Swapping nanobody residues against a NadR/Ttd14 AAA domain-containing protein

The surface this nanobody covers is formed by a helix near the end of the target chain, together with a neighbouring helix tip and loop. The target is a NadR/Ttd14 AAA domain-containing protein from Bacteroidota. Every structure and binding outcome here comes from computation, not experiment.

Target sequence: MIEKQIYVITGGPGFGKTLIVEELRQLGYNCSKEFARDLILSEQESGGEVLPWKNPKLFQQNILQKRVAFFDSVPAGASAFADRGIPDQLAFARYRGFGTPEILSEYSQKYRYAPLVFVTPPWPEIFVNDSIRTETFEEACRIHEIVVETYISLNYQIIELPLLPLKLRTKYLLENLLNFENDAN

Starting nanobody: QVQLQESGGGLVQAGGSLRLSCAASGSISSYNVAGWYRQAPGKQRELVAAILKEGFTLYANSVKGRFTISRDNAANTVYLQMNSLKPEDTAVYYCNVSKGLFFRSGNGYWGQGTQVTVSS

Modelled complex:
Amino acid sequence: MIEKQIYVITGGPGFGKTLIVEELRQLGYNCSKEFARDLILSEQESGGEVLPWKNPKLFQQNILQKRVAFFDSVPAGASAFADRGIPDQLAFARYRGFGTPEILSEYSQKYRYAPLVFVTPPWPEIFVNDSIRTETFEEACRIHEIVVETYISLNYQIIELPLLPLKLRTKYLLENLLNFENDAN
Amino acid sequence: QVQLQESGGGLVQAGGSLRLSCAASGSISSYNVAGWYRQAPGKQRELVAAILKEGFTLYANSVKGRFTISRDNAANTVYLQMNSLKPEDTAVYYCNVSKGLFFRSGNGYWGQGTQVTVSS
């Protein structure tokens, strides 16, 4: 049976992940939305309260539903990219002091992504605060560390993307996938 | 609908070179990815090299530095230059064009294949 392979792209905020995901989308890959970021933006624009600092449980439930729906939408034998995964929800919950919610732990074990997880490492020269929040570089690094630790604790292999221009970062990612898929042959 | 025909295969001694061509019956400019795959007896088909619409290239580690993929959209042709050939490169080589990069799938349009045999 041919398995679907959903590769997570993650890391701390502000280290260039959005540009890589957008380049993959432009190359024709099936890429998820960044559901957490999108929900924050839409709630802030509409004056809604489903925000991680106001209603964290409902926020997590909404994001989890969207991530599960994306996971289930990928056909058997297909490859896709997830712009963050369910384990990111665990990592952000830990970062914000909400512990390890049981449902997020359960779903992180139940919905298994491909074993390679790509991360955008801390990179001071490109670090930007985008429109959502004002994390400092140090806070983004701390989030990054918790994200990486969370994926490692779930037995994923971390592949750090190089500190190179966008096209070369994307090439590195795609060549790692190519060789991973060939080795599984 | 496009039809692909590979040519340029054959028997070659180790260390030699071959150039594979993949002629398309129509325009390939609308496909994001053109690729060369190979299948050795008893093995699954594997992607060897791919070239994306913007000229961005990818290579399997087993051929990096030895093989070069290119495409000529005006001629509707995809090429694979194969240098420093090894017996392990012996396989049927298939051309593919597709809207996305697929490492093992049968998506897109495939040629019928051309045999490459590298003798030691």
């Amino acid at each position: 049976m041919i398995e679907k392979q959903i590769y997570v792209i993650t890391g701390g905020p502000g280290f260039g992940k959005t540009l890589i995901v957008e380049e993959l989308r432009q190359l024709g890959y099936n890429c998820s939305k960044e559901f957490a970021r999108d929900l924050i933006l839409s709630e802030q624009e509409s004056g809604g309260e489903v925000l991680p600092w106001k209603n964290p449980k409902l926020f997590q439930q909404n994001i989890l539903q969207k991530r599960v729906a994306f996971f289930d939408s990928v056909p058997a034998g297909a490859s896709a990219f997830a712009d963050r995964g369910i384990p990111d929800q665990l990592a952000f919950a830990r970062y914000r002091g909400f512990g390890t919610p049981e449902i997020l732990s359960e779903y992180s074990q139940k919905y298994r992504y491909a074993p390679l997880v790509f991360v955008t490492p801390p990179w001071p020269e490109i670090f930007v605060n985008d429109s959502i929040r004002t994390e400092t570089f140090e806070e983004a690094c701390r989030i990054h560390e918790i994200v990486v630790e969370t994926y490692i604790s779930l037995n994923y292999q971390i592949i750090e993307l190089p500190l190179l221009p966008l096209k070369l970062r994307t090439k590195y990612l795609l060549e790692n996938l190519l060789n991973f898929e060939n080795d599984a042959n | 609908q496009v039809q692909l025909q590979e040519s340029g295969g054959g028997l070659v001694q180790a260390g030699g070179s071959l150039r594979l061509s993949c002629a398309a019956s129509g325009s390939i400019s609308s496909y994001n990815v053109a690729g060369w795959y190979r299948q050795a007896p008893g093995k699954q088909r594997e992607l060897v090299a791919a070239i994306l619409k913007e000229g961005f290239t990818l290579y399997a580690n087993s051929v990096k530095g030895r093989f070069t993929i290119s495409r000529d959209n005006a001629a509707n042709t995809v090429y694979l230059q194969m240098n420093s050939l090894k017996p392990e490169d012996t396989a049927v080589y298939y051309c593919n064009v597709s809207k996305g990069l697929f490492f093992r799938s049968g998506n897109g349009y495939w040629g019928q294949g051309t045999q490459v045999t590298v003798s030691s």

Numbering is sequential along each chain, with no antibody scheme. Target residues are labelled as such, and all others belong to the binder, whose binding loops are CDR1, CDR2 and CDR3. Each candidate is built on and compared with the baseline, the best design so far.

1. Q: Is predicted binding better after F to E at position 56, or not? A: It is worse, so the starting design stays. In CDR2, F56 rests against target K167, T170 and K171, while glutamate reaches only target K167. Its charge might seem suited to these lysines, but no salt bridge forms, and new contacts from L101 and R104 apparently fail to compensate.

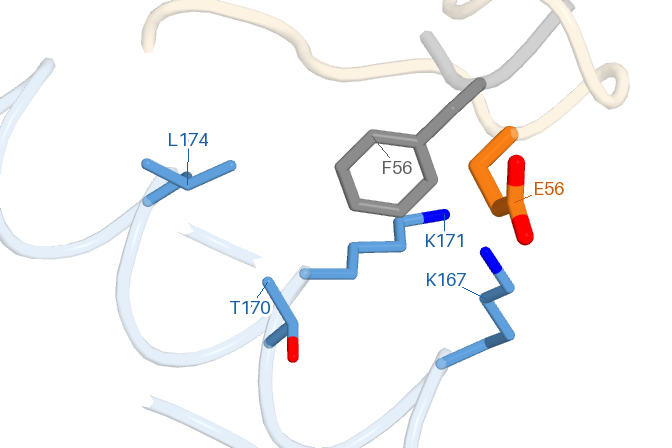
F to E at position 56, with the old side chain gray, the new one orange, and target K167, T170, K171 and L174 blue. Each close-up shows one of several predicted models, with close polar atoms joined by dashes; the discussion ignores those that don't recur across predictions.

2. Q: Assume F to L at position 56 is introduced. Is binding predicted to drop? A: No, it is predicted to rise, and this becomes the baseline. Leucine keeps the contact with target K171 but gives up target K167 and T170. A smaller nonpolar side chain may fit more comfortably, though the contacts alone do not explain the gain.

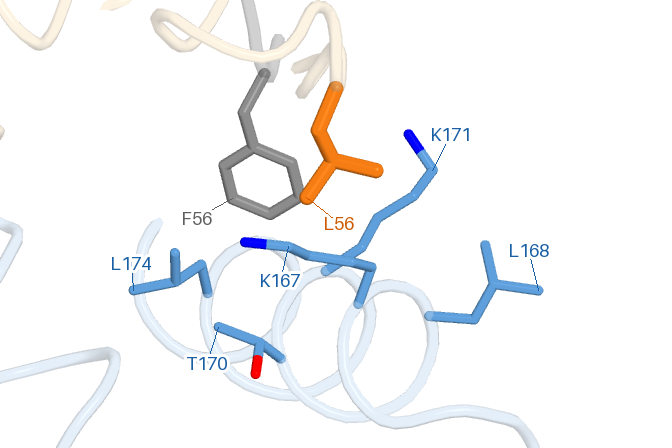
F to L at position 56, beside target K167, T170 and K171.

3. Q: Would T to E at position 57 strengthen the binder's grip? A: No, predicted binding stays roughly where it is, and the swap is not kept. Both residues hydrogen-bond to target K171 through their backbone, which probably makes the side chain less important.

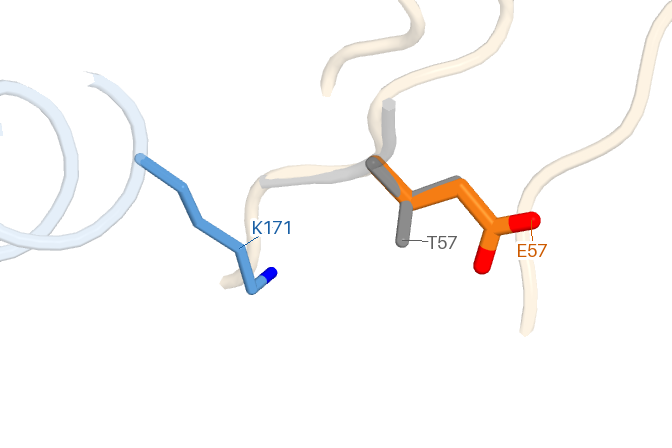
T to E at position 57, beside target K171.

4. Q: What is the expected outcome of G to N at position 100? A: Probably unchanged binding, so glycine stays. In CDR3, G100 only grazes target L27 and G28. Asparagine settles against target G28, a contact that seems to add little.

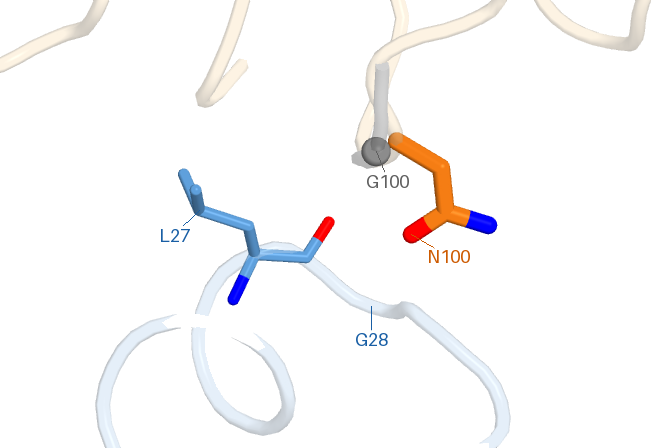
G to N at position 100, near target L27 and G28.

5. Q: Is L to W at position 52, with K to R at position 99, affinity-enhancing, reducing or neutral? A: Affinity-reducing, by prediction, and neither swap is kept. L52 in CDR2 touches target L27. Tryptophan also hydrogen-bonds to that residue's backbone and reaches target Y29 and L174, while position 99 in CDR3 remains peripheral. Despite further gains nearby, L58 loses target K171 and Y59 loses its backbone bond to target E175. The bulky ring may unsettle CDR2, but neither swap is tested alone.

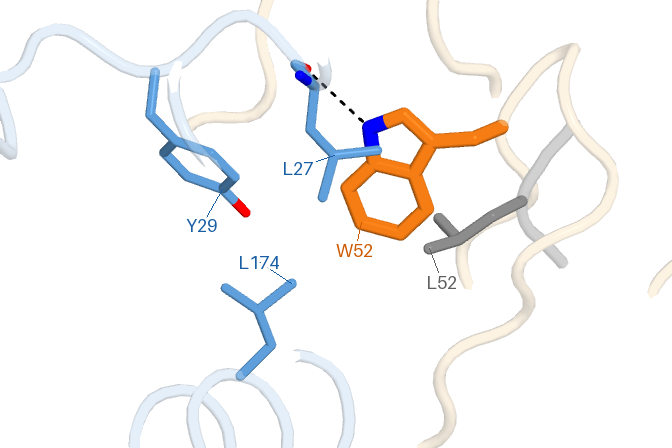
L to W at position 52, near target L27, Y29 and L174.

6. Q: Does V to L at position 33, with G to A at position 106, sacrifice binding strength? A: No, predicted strength improves greatly, and both swaps join the baseline. Neither position, in CDR1 and CDR3 respectively, touches the target steadily before or after. Elsewhere, E54 now meets target L27, L101 meets target G28, and F102 meets target Y7. The swaps may support the loops from within, although their separate contributions are unknown.

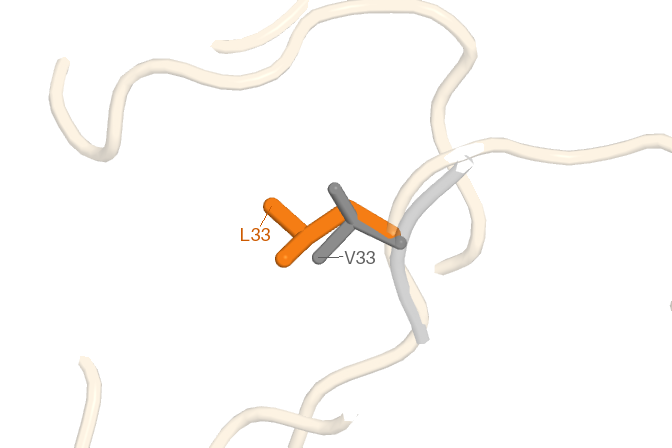
V to L at position 33, with the old binder laid onto the new pose and no target residue close enough to draw.

7. Q: Is predicted binding better after L to P at position 101, or not? A: It is worse, so leucine stays. L101 in CDR3 lies against target G28 and Y29, bonding to the latter through its backbone. Proline, which has no backbone NH, keeps only the packing against target Y29. F102 also loses target Y7 and A80, suggesting a distorted loop.

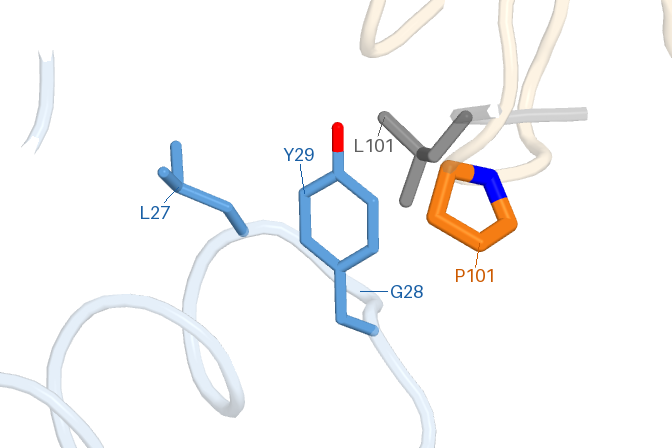
L to P at position 101, beside target L27, G28 and Y29.

8. Q: Assume F to Q at position 103 is introduced. Is binding predicted to drop? A: Yes, it is predicted to drop sharply, and the baseline stands. F103 in CDR3 sits against target L177, L178 and E181, with a backbone bond to the last. Glutamine merely touches target E181, the binder shifts, and neighbouring contacts fall away. A polar amide is probably a poor partner for the helix's two leucines.

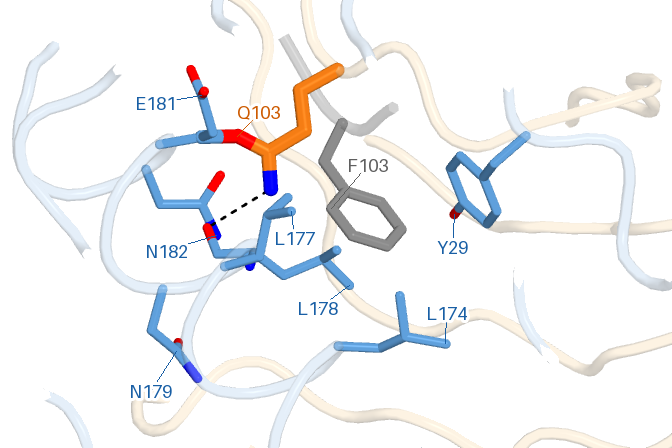
F to Q at position 103, near target L177, L178 and E181.

9. Q: Would F to V at position 103 strengthen the grip? A: No, the modelled grip weakens, and the swap is dropped. Valine preserves the contacts with target L178 and E181, including the backbone bond, but misses target L177. Nonpolar character seems insufficient without the ring's reach.

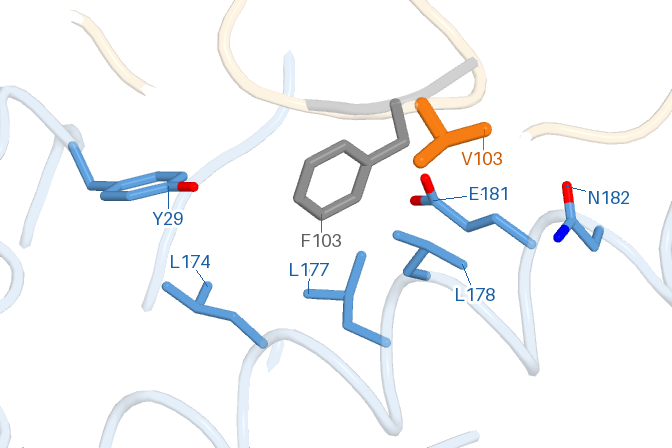
F to V at position 103, near target L177, L178 and E181.

10. Q: What is the expected outcome of L to F at position 56 with F to L at position 103? A: Probably much diminished binding, so neither is kept. F56 adds target L27, T170 and L174 to its contacts. L103 leaves target L177 and L178, touching only target E181 and N182, and L101 loses its backbone bond. Both swaps may contribute, since candidate 2 also favors leucine at 56.

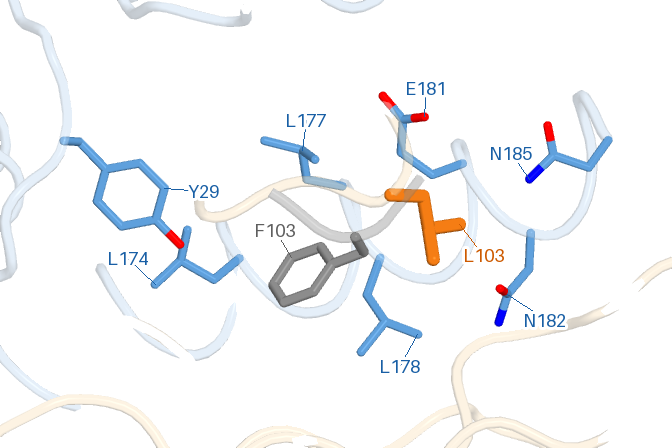
F to L at position 103, near target L177, L178, E181 and N182.

11. Q: Is L to F at position 56, with F to Y at position 102, affinity-enhancing, reducing or neutral? A: It is computed to be affinity-reducing, and the baseline holds. F102 in CDR3 nestles among target Y7, Y29, S79, A80, F81 and L177, whereas tyrosine touches only target A78 and S79. Its hydroxyl may be unwelcome in that largely nonpolar pocket. F56 again spreads along the helix, and the two effects cannot be separated.

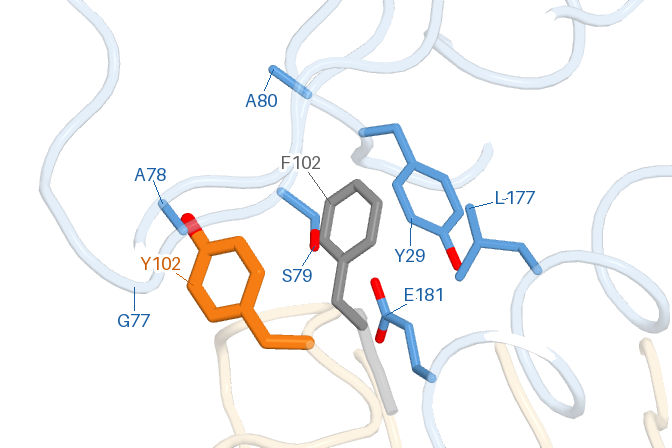
F to Y at position 102, near target Y29, A78, S79 and A80.

12. Q: Does F to I at position 102 sacrifice binding strength? A: Yes, much predicted strength is lost, so phenylalanine stays. Isoleucine trades the whole pocket for target A78, and F103 stops packing against target E181. As isoleucine is also hydrophobic, the flat ring's shape probably matters.

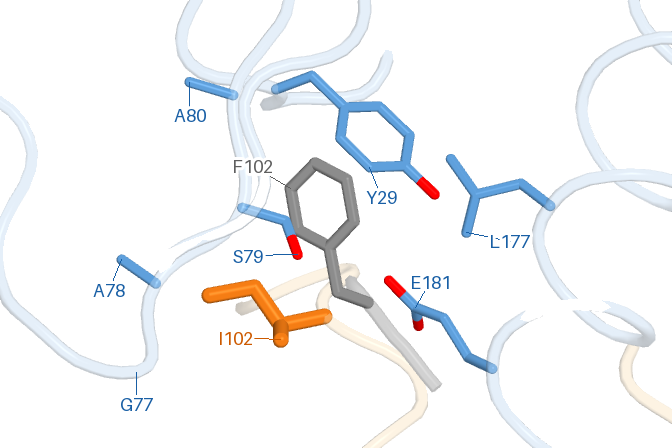
F to I at position 102, near target Y29, A78, S79 and A80.

13. Q: Is predicted binding better after L to V at position 101, or not? A: It is worse, and the swap is set aside. Valine keeps both packing and backbone bonding with target Y29 but loses target G28. E54 also leaves target L27 and lies near the like-charged target E23. Together with the proline result, this suggests that leucine's length helps seat the loop.

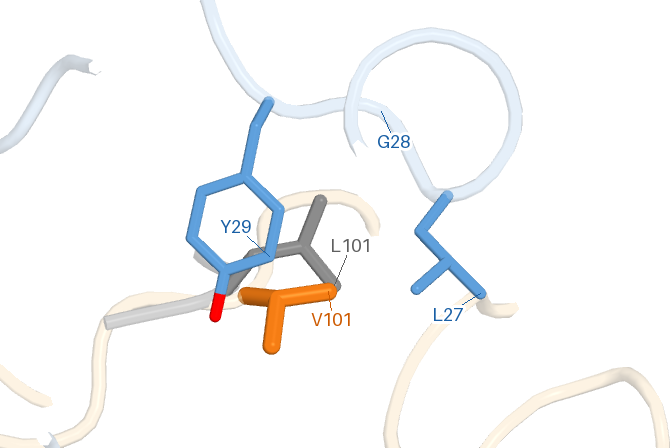
L to V at position 101, beside target L27, G28 and Y29.

14. Q: Assume L to D at position 56 and F to M at position 103 are introduced. Is binding predicted to drop? A: Yes, it is predicted to fall steeply, and neither is kept. The binder cannot be placed reliably, so its new contacts are unknown. Losing both the leucine against target K171 and the ring against target L177 and L178 plausibly removes too much nonpolar packing.

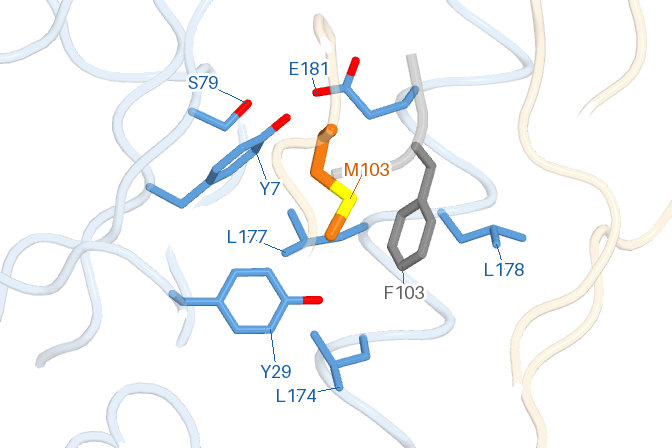
F to M at position 103, with target L177, L178 and E181.

15. Q: Would R to D at position 104 strengthen the grip? A: No, the predicted grip is far weaker, so arginine stays. R104 in CDR3 hydrogen-bonds to target S79 and the backbone of target E3, leans on target Q5 and E181, and bonds to the latter through its own backbone. Aspartate only skims target G77, A78 and S79, and the binder moves. It is probably too short, and its charge may be unwelcome near the target's glutamates.

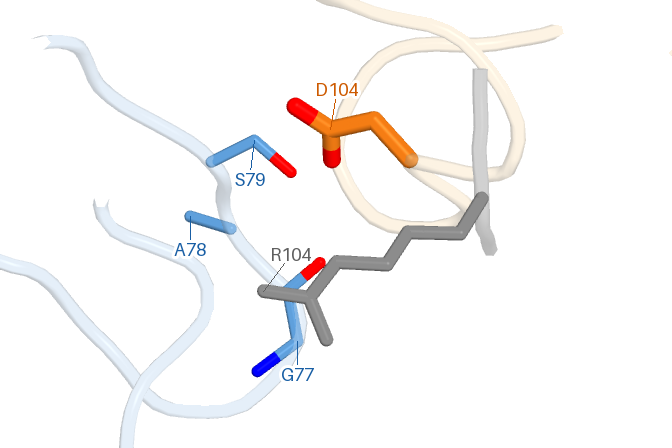
R to D at position 104, with the old binder laid onto the new pose near target G77, A78 and S79.

16. Q: What is the expected outcome of L to V at position 58 with F to H at position 103? A: Probably far poorer binding, leaving the baseline in place. L58 in CDR2 covers target K171, L174 and E175, and valine misses target L174. Histidine only brushes target G77 and E181. Both positions lose contact with target leucines, so either or both could be responsible.

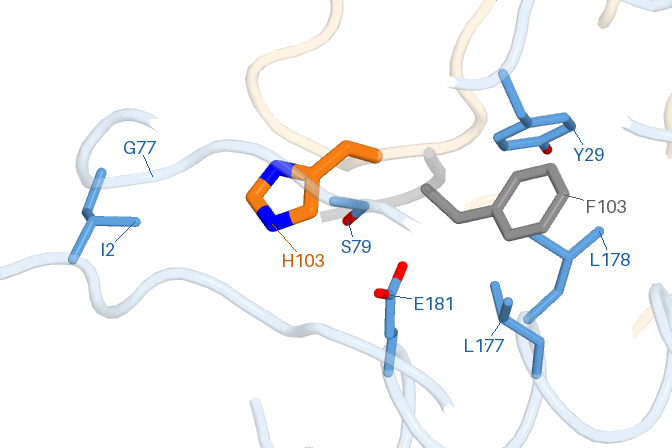
F to H at position 103, near target G77, L177, L178 and E181.

17. Q: Is L to F at position 58 affinity-enhancing, reducing or neutral? A: Strongly affinity-reducing in the prediction, so leucine stays. No trustworthy pose emerges to explain why. The ring may be too large for leucine's place against target K171, L174 and E175.

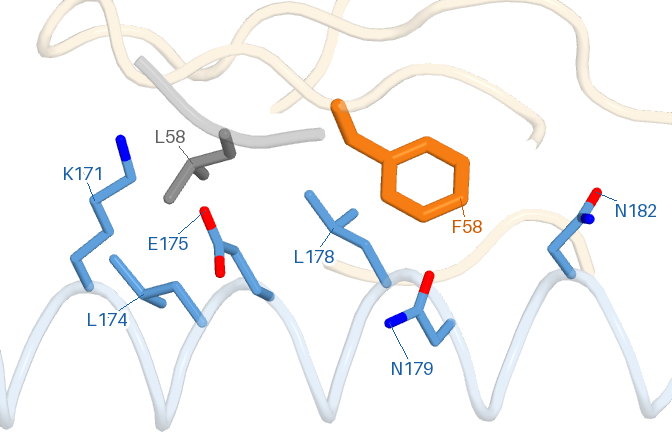
L to F at position 58, with target K171, L174 and E175.

18. Q: Does Y to H at position 59 sacrifice binding strength? A: No, predicted strength is about preserved, and the baseline is unchanged. Either residue in this CDR2 position bonds to target E175 through its backbone, which probably explains the tolerance.

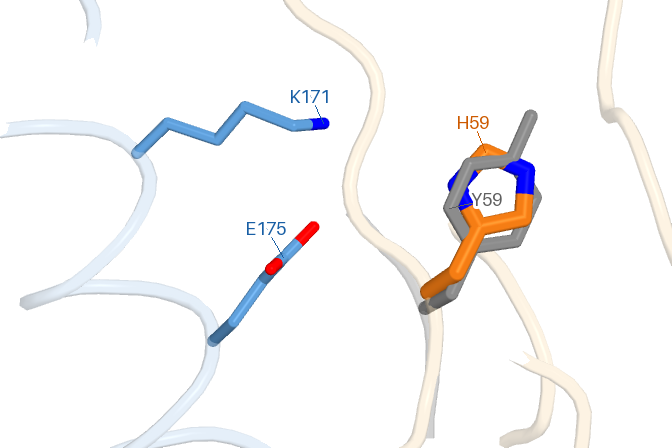
Y to H at position 59, near target K171 and E175.

The best design overall is candidate 6, carrying V to L at position 33, F to L at position 56 and G to A at position 106. It is predicted to bind far better than the start, with a confidently modelled interface.

Final nanobody: QVQLQESGGGLVQAGGSLRLSCAASGSISSYNLAGWYRQAPGKQRELVAAILKEGLTLYANSVKGRFTISRDNAANTVYLQMNSLKPEDTAVYYCNVSKGLFFRSANGYWGQGTQVTVSS

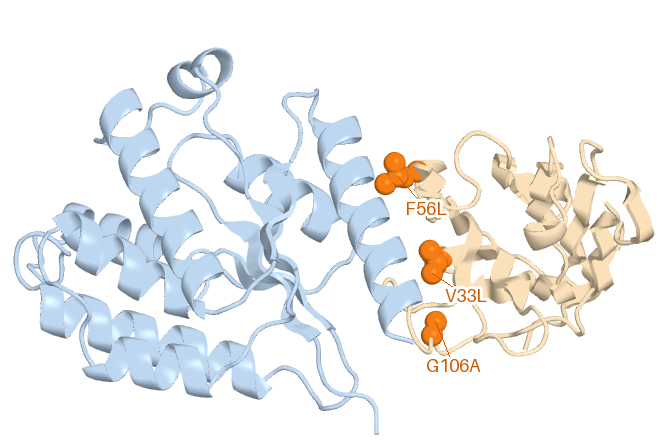
The final complex, with the target pale blue, the binder pale orange and the side chains that differ from the start as orange spheres.

Against this target, the predictions favor a CDR3 with leucine at 101 against target G28 and Y29, phenylalanine at 102 in the pocket around target Y7 and F81, and phenylalanine at 103 over target L177 and L178. Position 104 is best served by arginine's long, positive, hydrogen-bonding side chain. Along the target helix, they favor medium-sized nonpolar leucines at 56 and 58, with L33 and A106 apparently helping indirectly as a pair. Positions 57 and 59 bond through their backbones and tolerate the swaps tried. The predictions argue against replacing either CDR3 phenylalanine, shortening 101, enlarging 58, or placing an acidic residue at 56 or 104.